# Reading the interface of a minibinder against ribosomal protein uL18

The starting design is an 80-residue, three-helix minibinder modelled against the bacterial large ribosomal subunit protein uL18. Every structure here is computed, and every binding outcome is a prediction drawn from a modelled interface rather than a measurement.

Target: MSQIDKAARRQKIKARSRATVHGNATRPRLCVYRSLSQIYAQLIDDESGKTLMAVSTMSKDNAGLQGSKSERSAAVGKQLAEKAIAQGISNVVFDRNGFRYHGRIKALADGAREAGLIF

Starting design: SLAEELRELLRQIKEAERIFKEHEEAVERGDEEYSARFRRAMDMYRRAFGRIMELFAEYAEENGEPDDDASLDRYLRQFQ

The predicted pose of the binder on its target:
């Protein structure tokens, strides 16, 4: 398989993933994205145009967060899940924003699931 | 050039992250609006990171690098 064919296949898969994710007030969109050093997560109600909550490694409460990037990502996922459950939200639709489901993205998702979020 | 493209993509990522932080702070204040400014920053981020992943996939294939986070971070560090 040529380099061009591999790149086109990967891009097509990412585009399909993005096109299908939509959240609402009872099952909001868990939107996750990362940079080199940070990870961000939000619960979004796409129908009302509101962000219900947001947690990241940039949050002031996380300034002392210890561990690897993956361990800190899991902590962010757990924190968001705890906030969501405290507000009566347990079911979400996962939006990985074209990131593969591994590494820090998976670590965040695992932490959120461990804390009780369903997706 | 490739280096110039990657530096511009990384600049766009940094700009979007600044807006993400402002948005997180607004949400914490109770301003729940999913603003047009934040939506545009998210779109810019998605496009820039998508392009970075295309470039990294080509680089990783050509150089026999594993397609994982550590290799991606090492690749991008060259352009910061």
């Amino acid at each position: 398989m040529s380099q061009i064919d591999k790149a086109a296949r990967r891009q097509k898969i990412k585009a399909r993933s993005r096109a299908t994710v939509h959240g609402n007030a009872t099952r909001p969109r868990l939107c996750v994205y990362r940079s080199l050093s940070q990870i961000y997560a939000q619960l979004i109600d796409d129908e009302s145009g509101k962000t219900l909550m947001a947690v990241s490694t940039m949050s002031k409460d996380n300034a002392g967060l210890q561990g690897s990037k993956s361990e800190r990502s899991a902590a962010v996922g757990k924190q968001l899940a705890e906030k969501a459950i405290a507000q009566g939200i347990s079911n979400v639709v996962f939006d990985r924003n074209g990131f593969r489901y591994h590494g820090r993205i998976k670590a965040l998702a695992d932490g959120a699931r461990e804390a009780g979020l369903i997706f | 050039s490739l280096a110039e493209e990657l530096r511009e993509l990384l600049r766009q990522i940094k700009e979007a992250e600044r807006i993400f932080k402002e948005h997180e702070e607004a949400v914490e204040r109770g301003d729940e609006e999913y603003s047009a400014r934040f939506r545009r920053a998210m779109d810019m981020y998605r496009r820039a990171f998508g392009r970075i992943m295309e470039l990294f996939a080509e680089y990783a294939e050509e150089n026999g690098e594993p397609d994982d986070d550590a290799s991606l971070d090492r690749y991008l560090r060259q352009f910061q």

The binder's first helix and the following loop lie along the target's strands. Its second helix sets hydrophobic side chains against target Tyr33 and Phe99, while its third brings acidic groups to target Arg34, Lys69 and Arg104.

## Trial 1: E62Y

Binder Glu62, in helix 2, makes no lasting target contact. Should E62Y be considered a gain-of-binding variant?

Prediction: No, it is neutral. Tyrosine finds no steady partner either, and the starting design stays.

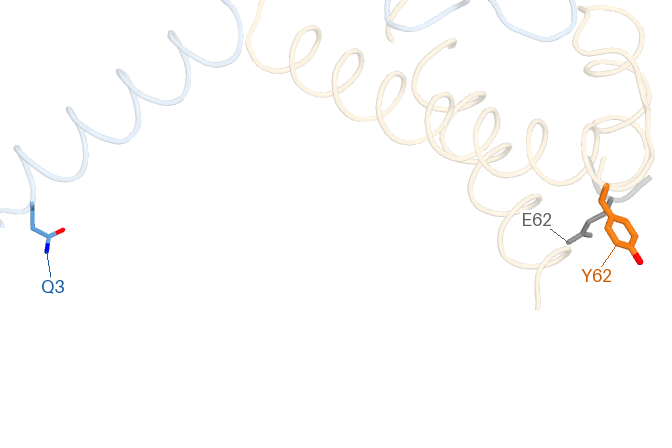
E62Y, with the old side chain in gray, the new one in orange and target Gln3 in blue. The close-ups each come from a single predicted structure, whose polar contacts are dashed; the description keeps to bonds found in a majority of the models.

## Trial 2: E62R

This substitution reverses the charge of the same unengaged glutamate. Is binding enhanced by E62R?

Prediction: No, it is essentially unaltered. Arginine also stays free of the target, suggesting that this position lies outside the working interface.

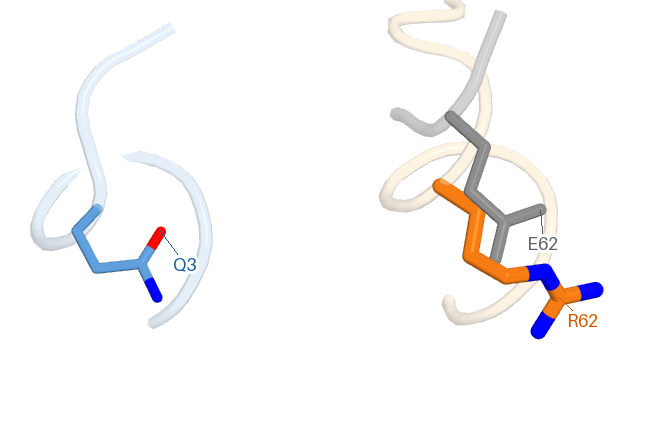
E62R, shown with target Gln3.

## Trial 3: M53Y

Binder Met53, in helix 2, only grazes target Arg100. How would you characterise the outcome of M53Y?

Prediction: Binding is about unchanged. Tyrosine rests against target Phe99 and Arg100, but binder Glu17, Glu24 and Tyr45 each lose some packing, which may cancel the benefit.

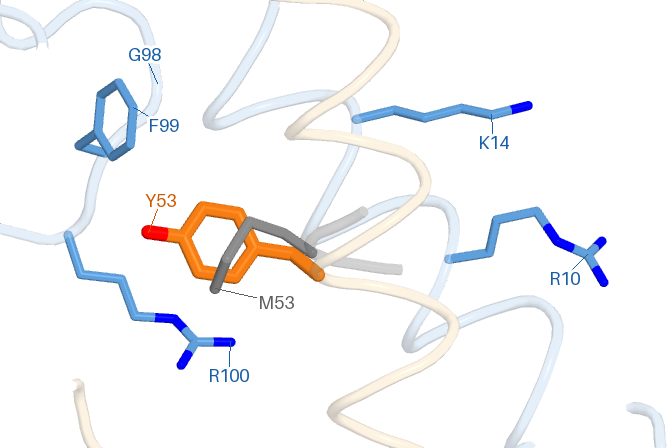
M53Y, shown with target Arg10, Lys14, Phe99 and Arg100.

## Trial 4: E24L

Binder Glu24, in helix 1, hydrogen-bonds to target Ser56 and Ser59 and lies against Ala54 and Val55. If built, would E24L beat the best design so far?

Prediction: Most likely, yes. Leucine gives up those bonds and packs against target Ala54 and Ser56, while binder His23 and Glu28 gain hydrogen bonds to target Gln42 and Ser59. A nonpolar side chain is probably cheaper to bury here than a charge. E24L is carried forward.

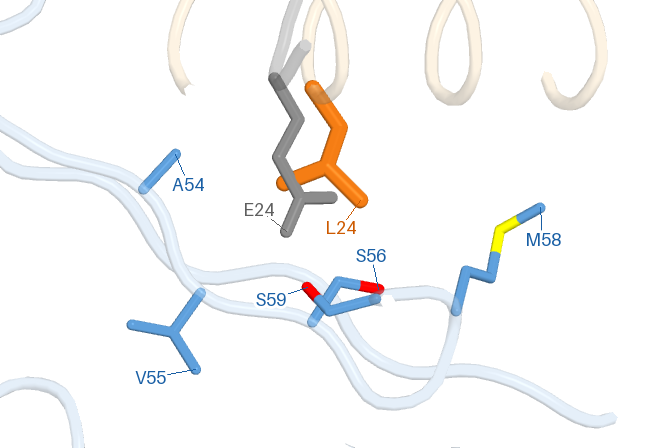
E24L, shown with target Ala54, Val55, Ser56, Met58 and Ser59.

## Trial 5: E32G

Binder Glu32, in the loop after helix 1, forms a salt bridge with target Lys50 and a backbone hydrogen bond with Thr51. Does E32G count as a gain of binding?

Prediction: Yes, it gains binding. The salt bridge goes, the backbone bond survives, and helix 1 trades the newly gained hydrogen bonds for packing on target Gln38, Thr51 and Met58. Glycine's flexibility may let the loop settle more comfortably. E32G is kept.

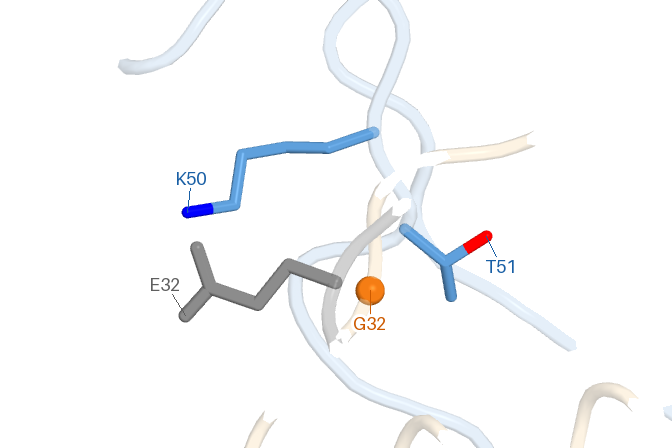
E32G, shown with target Lys50 and Thr51.

## Trial 6: R46D

Binder Arg46, in helix 2, pairs with target Asp95 and hydrogen-bonds to Asn97, but sits near the target's positive Arg29. Does R46D enhance binding?

Prediction: No, it stays much the same. Aspartate merely brushes target Tyr33 and Asn97. Relief from repulsion may offset the lost bonds.

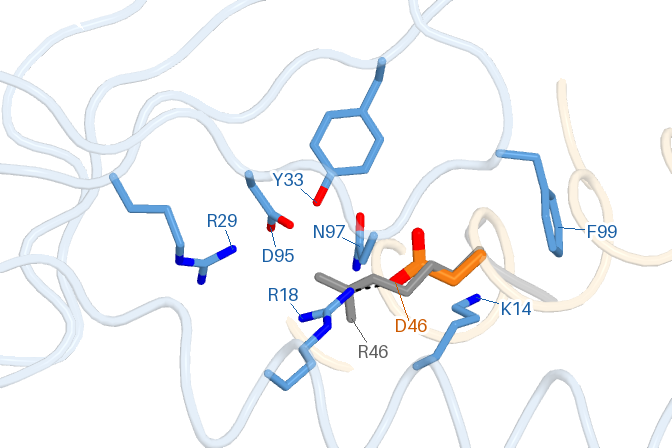
R46D, shown with target Arg29, Tyr33, Asp95 and Asn97.

## Trial 7: D73E

Binder Asp73, in helix 3, forms salt bridges with target Arg34, Lys69 and Arg104 and touches Leu36. What does D73E do to binding?

Prediction: Binding is severely impaired. Of those contacts, glutamate retains only the bridge to Lys69. The charge is identical, so the extra methylene probably carries the carboxylate out of position for the arginines. Asp73 stays.

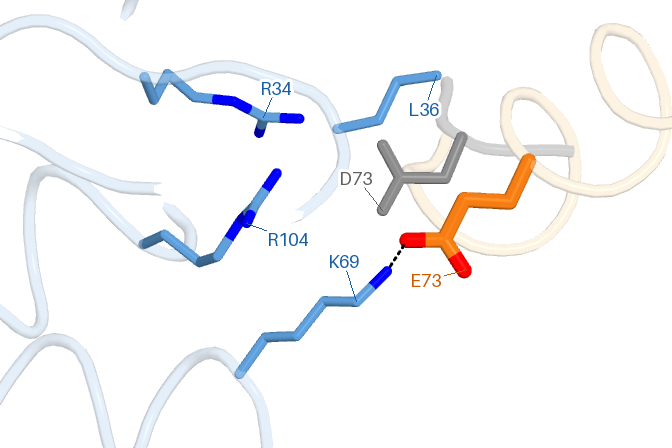
D73E, shown with target Arg34, Leu36, Lys69 and Arg104.

## Trial 8: G32D

Binder Gly32 holds its loop to target Thr51, backbone to backbone. Would G32D outperform the best design so far?

Prediction: Probably not; it would fall short. Aspartate keeps that bond and touches target Lys50, but helix 1 loses packing on target Gln38, Thr51 and Met53. Both acidic residues trail glycine here, suggesting that backbone freedom matters more than reaching the lysine.

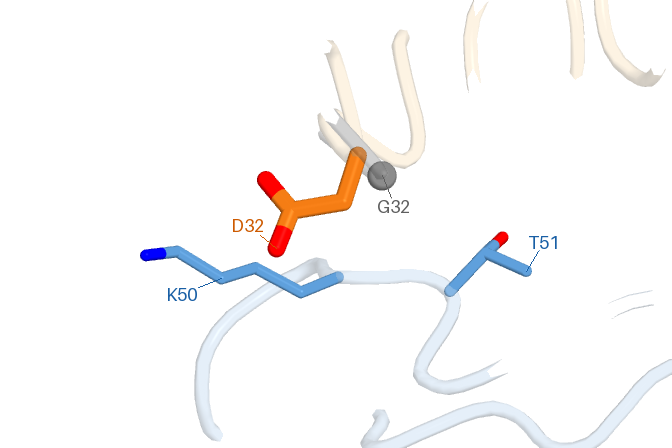
G32D, shown with target Lys50 and Thr51.

## Trial 9: L76Y

Binder Leu76, in helix 3, leans on target Leu36. Is L76Y a gain-of-binding variant?

Prediction: No, it loses binding. Tyrosine still meets Leu36, but distant helix 1 loses contacts with target Gln38, Met58 and Ser59 while gaining packing on Ser35. The bulkier ring may shift how the binder sits.

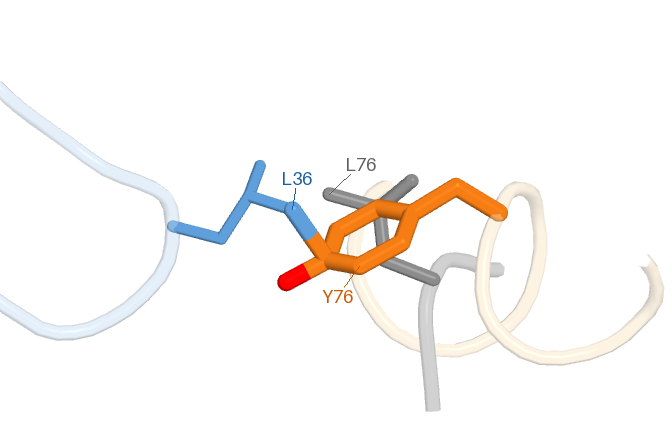
L76Y, shown with target Leu36.

## Trial 10: Y34I

Binder Tyr34, in the loop before helix 2, lies against target Ile44, Gly49 and Lys50, with a backbone hydrogen bond to Gly49. Is binding enhanced by Y34I?

Prediction: Yes, greatly. Isoleucine keeps the same contacts, while binder Leu24 reaches target Met58 and binder Glu28 bonds to target Ser59. A compact, branched side chain may fit these strands better, though the contacts alone do not explain so large a gain. Y34I is carried forward.

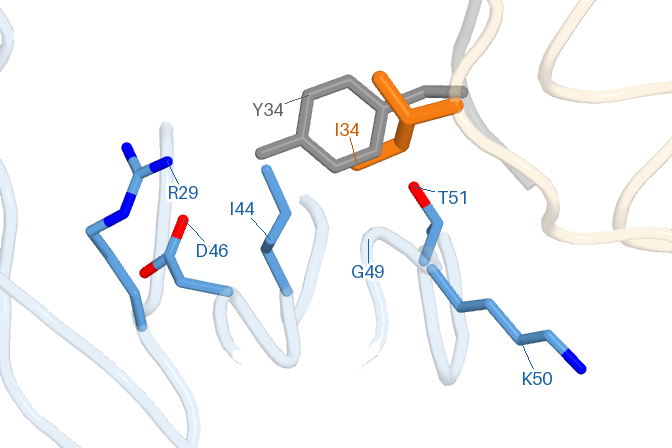
Y34I, shown with target Arg29, Ile44, Gly49 and Lys50.

## Trial 11: E17F

Binder Glu17, in helix 1, hydrogen-bonds to target Ser35 and touches Gln38 and Met58. How does binding fare with E17F?

Prediction: Binding improves. Phenylalanine nestles among target Tyr33, Arg34, Ser35, Gln38, Ile39, Tyr40 and Met58. Covering this partly aromatic patch probably outweighs the lost hydrogen bond. E17F is kept.

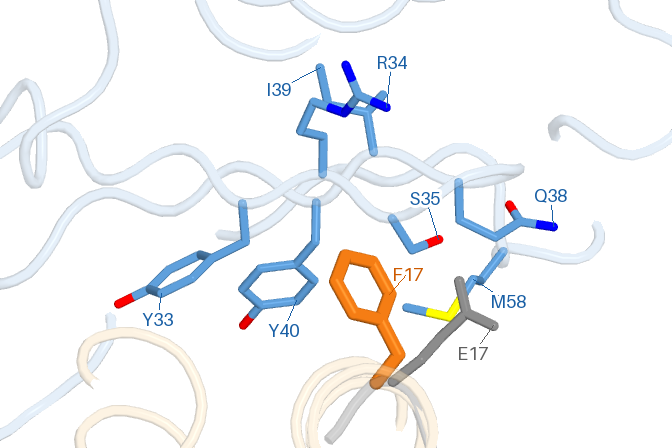
E17F, shown with target Tyr33, Ser35, Gln38, Tyr40 and Met58.

## Trial 12: R77D

Binder Arg77, in helix 3, sits near the like charge of target Lys69. If built, would R77D beat the best design so far?

Prediction: Probably not; they would be even. Aspartate removes the like-charge pairing but forms no salt bridge, only skimming target Leu36. The repulsion may have cost little.

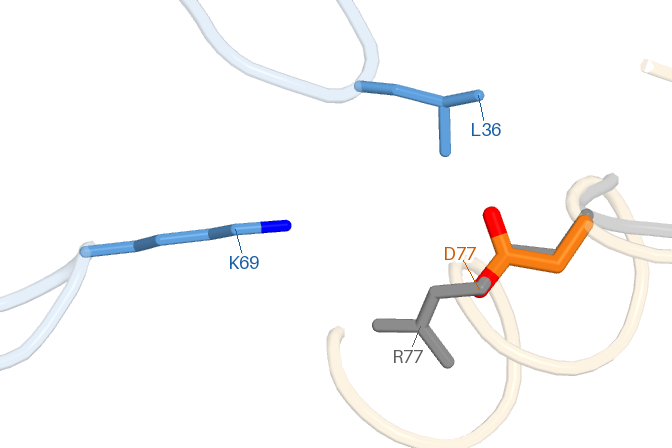
R77D, shown with target Leu36 and Lys69.

## Trial 13: E33P

Binder Glu33, a loop residue, makes glancing contact with target Gly49 and Lys50. Should E33P be considered a gain of binding?

Prediction: No, it is neutral. Proline settles against Lys50, and binder Leu24 and Phe38 add packing on target Val55 and Tyr40, apparently too little to matter.

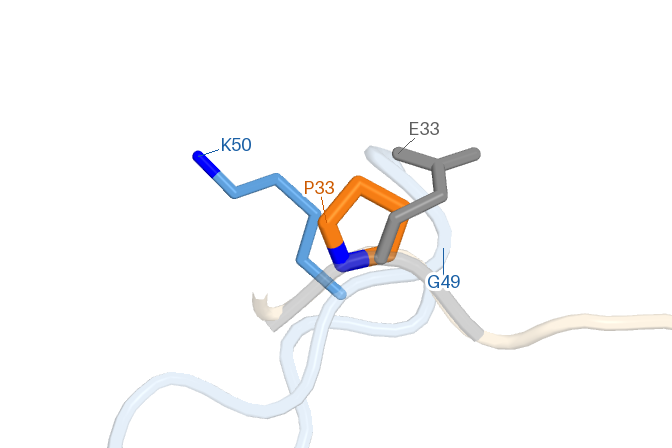
E33P, shown with target Gly49 and Lys50.

## Trial 14: E61D

In the best design so far, Glu61 of helix 2 only grazes target Met1, Lys6 and Arg10. Does E61D enhance binding?

Prediction: No, it is essentially unaltered. The shorter aspartate has no lasting partner, suggesting that those faint contacts contribute little.

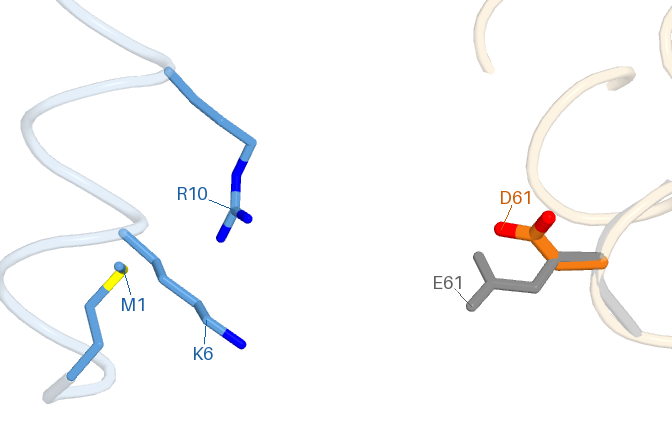
E61D, shown with target Met1, Lys6 and Arg10.

## Trial 15: E33Q

Binder Glu33 remains in the loop, lightly touching target Gly49 and Lys50. How would you characterise the outcome of E33Q?

Prediction: Binding is about unchanged. Glutamine hydrogen-bonds to the backbone of Gly49, perhaps only replacing a bond to water.

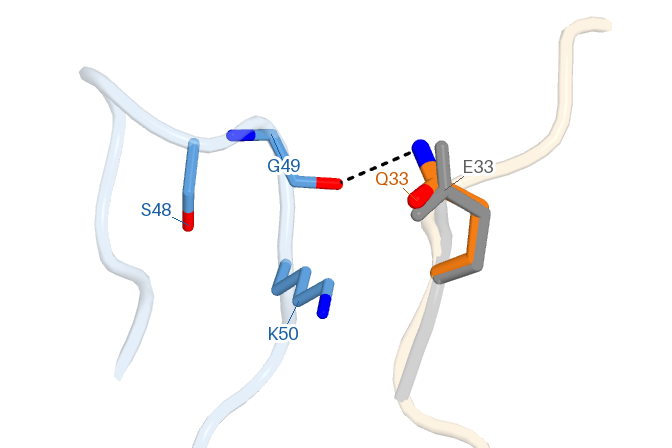
E33Q, shown with target Ser48, Gly49 and Lys50.

## Trial 16: D68L

Binder Asp68, in the loop before helix 3, just brushes target His102. Would D68L bind better than the best design so far?

Prediction: Probably not; it would fall short. Leucine finds no steady partner, and binder Asp67 and Asp69 lose their salt bridges to target Arg100 and Arg104, respectively. Asp68 may help shape the loop that positions these neighbours.

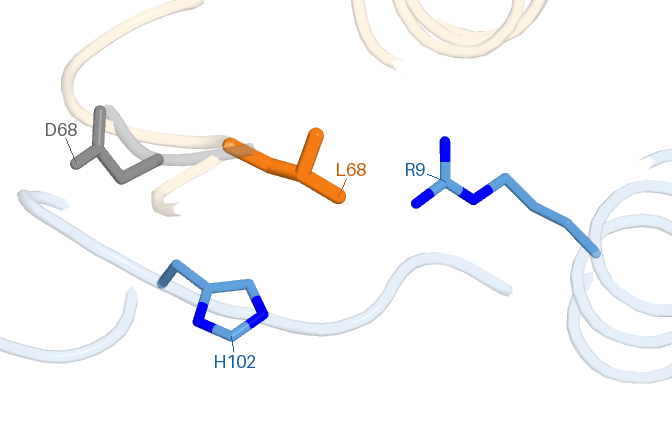
D68L, shown with target Arg9 and His102.

## Trial 17: K21R

Binder Lys21, in helix 1, rests on target Met58. Is K21R a gain-of-binding variant?

Prediction: No, it is neutral. Arginine makes the same contact, so either long side chain seems to serve. Lys21 stays.

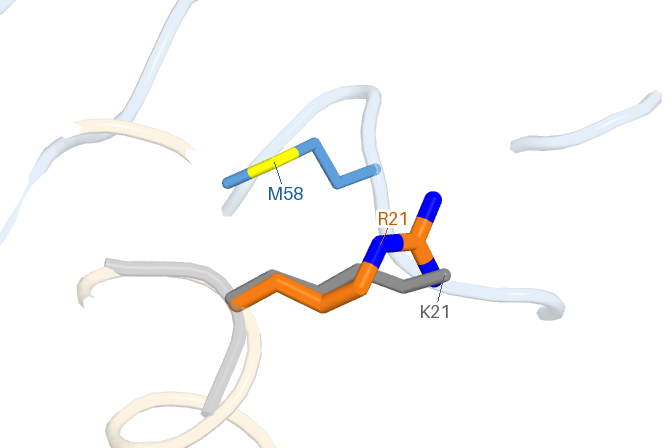
K21R, shown with target Met58.

## What this target wants from a binder

The best design overall is E17F+E24L+E32G+Y34I. It is predicted to bind far better than the start, and its interface is modelled with confidence.

Final design: SLAEELRELLRQIKEAFRIFKEHLEAVERGDGEISARFRRAMDMYRRAFGRIMELFAEYAEENGEPDDDASLDRYLRQFQ

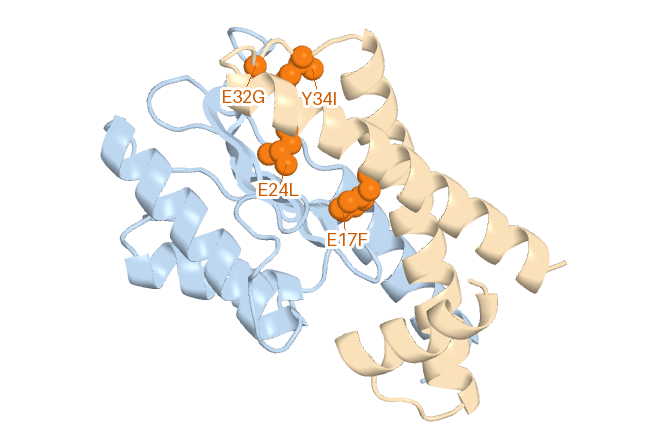
The final complex, with the target in pale blue, the binder in pale orange and the side chains of E17F+E24L+E32G+Y34I as orange spheres.

Along the target's strands, the predictions favor nonpolar packing: an aromatic ring at binder position 17 against target Tyr33 and Tyr40, and leucine at binder position 24 near target Ala54 and Met58. In the binder's next loop, they favor glycine at 32 and isoleucine at 34, with backbone bonds to target Thr51 and Gly49. Binder Phe20, Met42, Tyr45 and Phe49 extend the packed surface, though no trial tests them.

At the target's basic patch, the predictions favor well-placed acids: binder Asp73 and Asp69 facing target Arg34 and Arg104, binder Asp67 facing target Arg100, and binder Asp68 in apparent support.

They argue against lengthening binder Asp73, or placing leucine at 68, tyrosine at 76 or an acid at 32. The substitutions tried at binder positions 21, 33, 46, 53, 61, 62 and 77 leave predicted binding about level, even when they add contacts.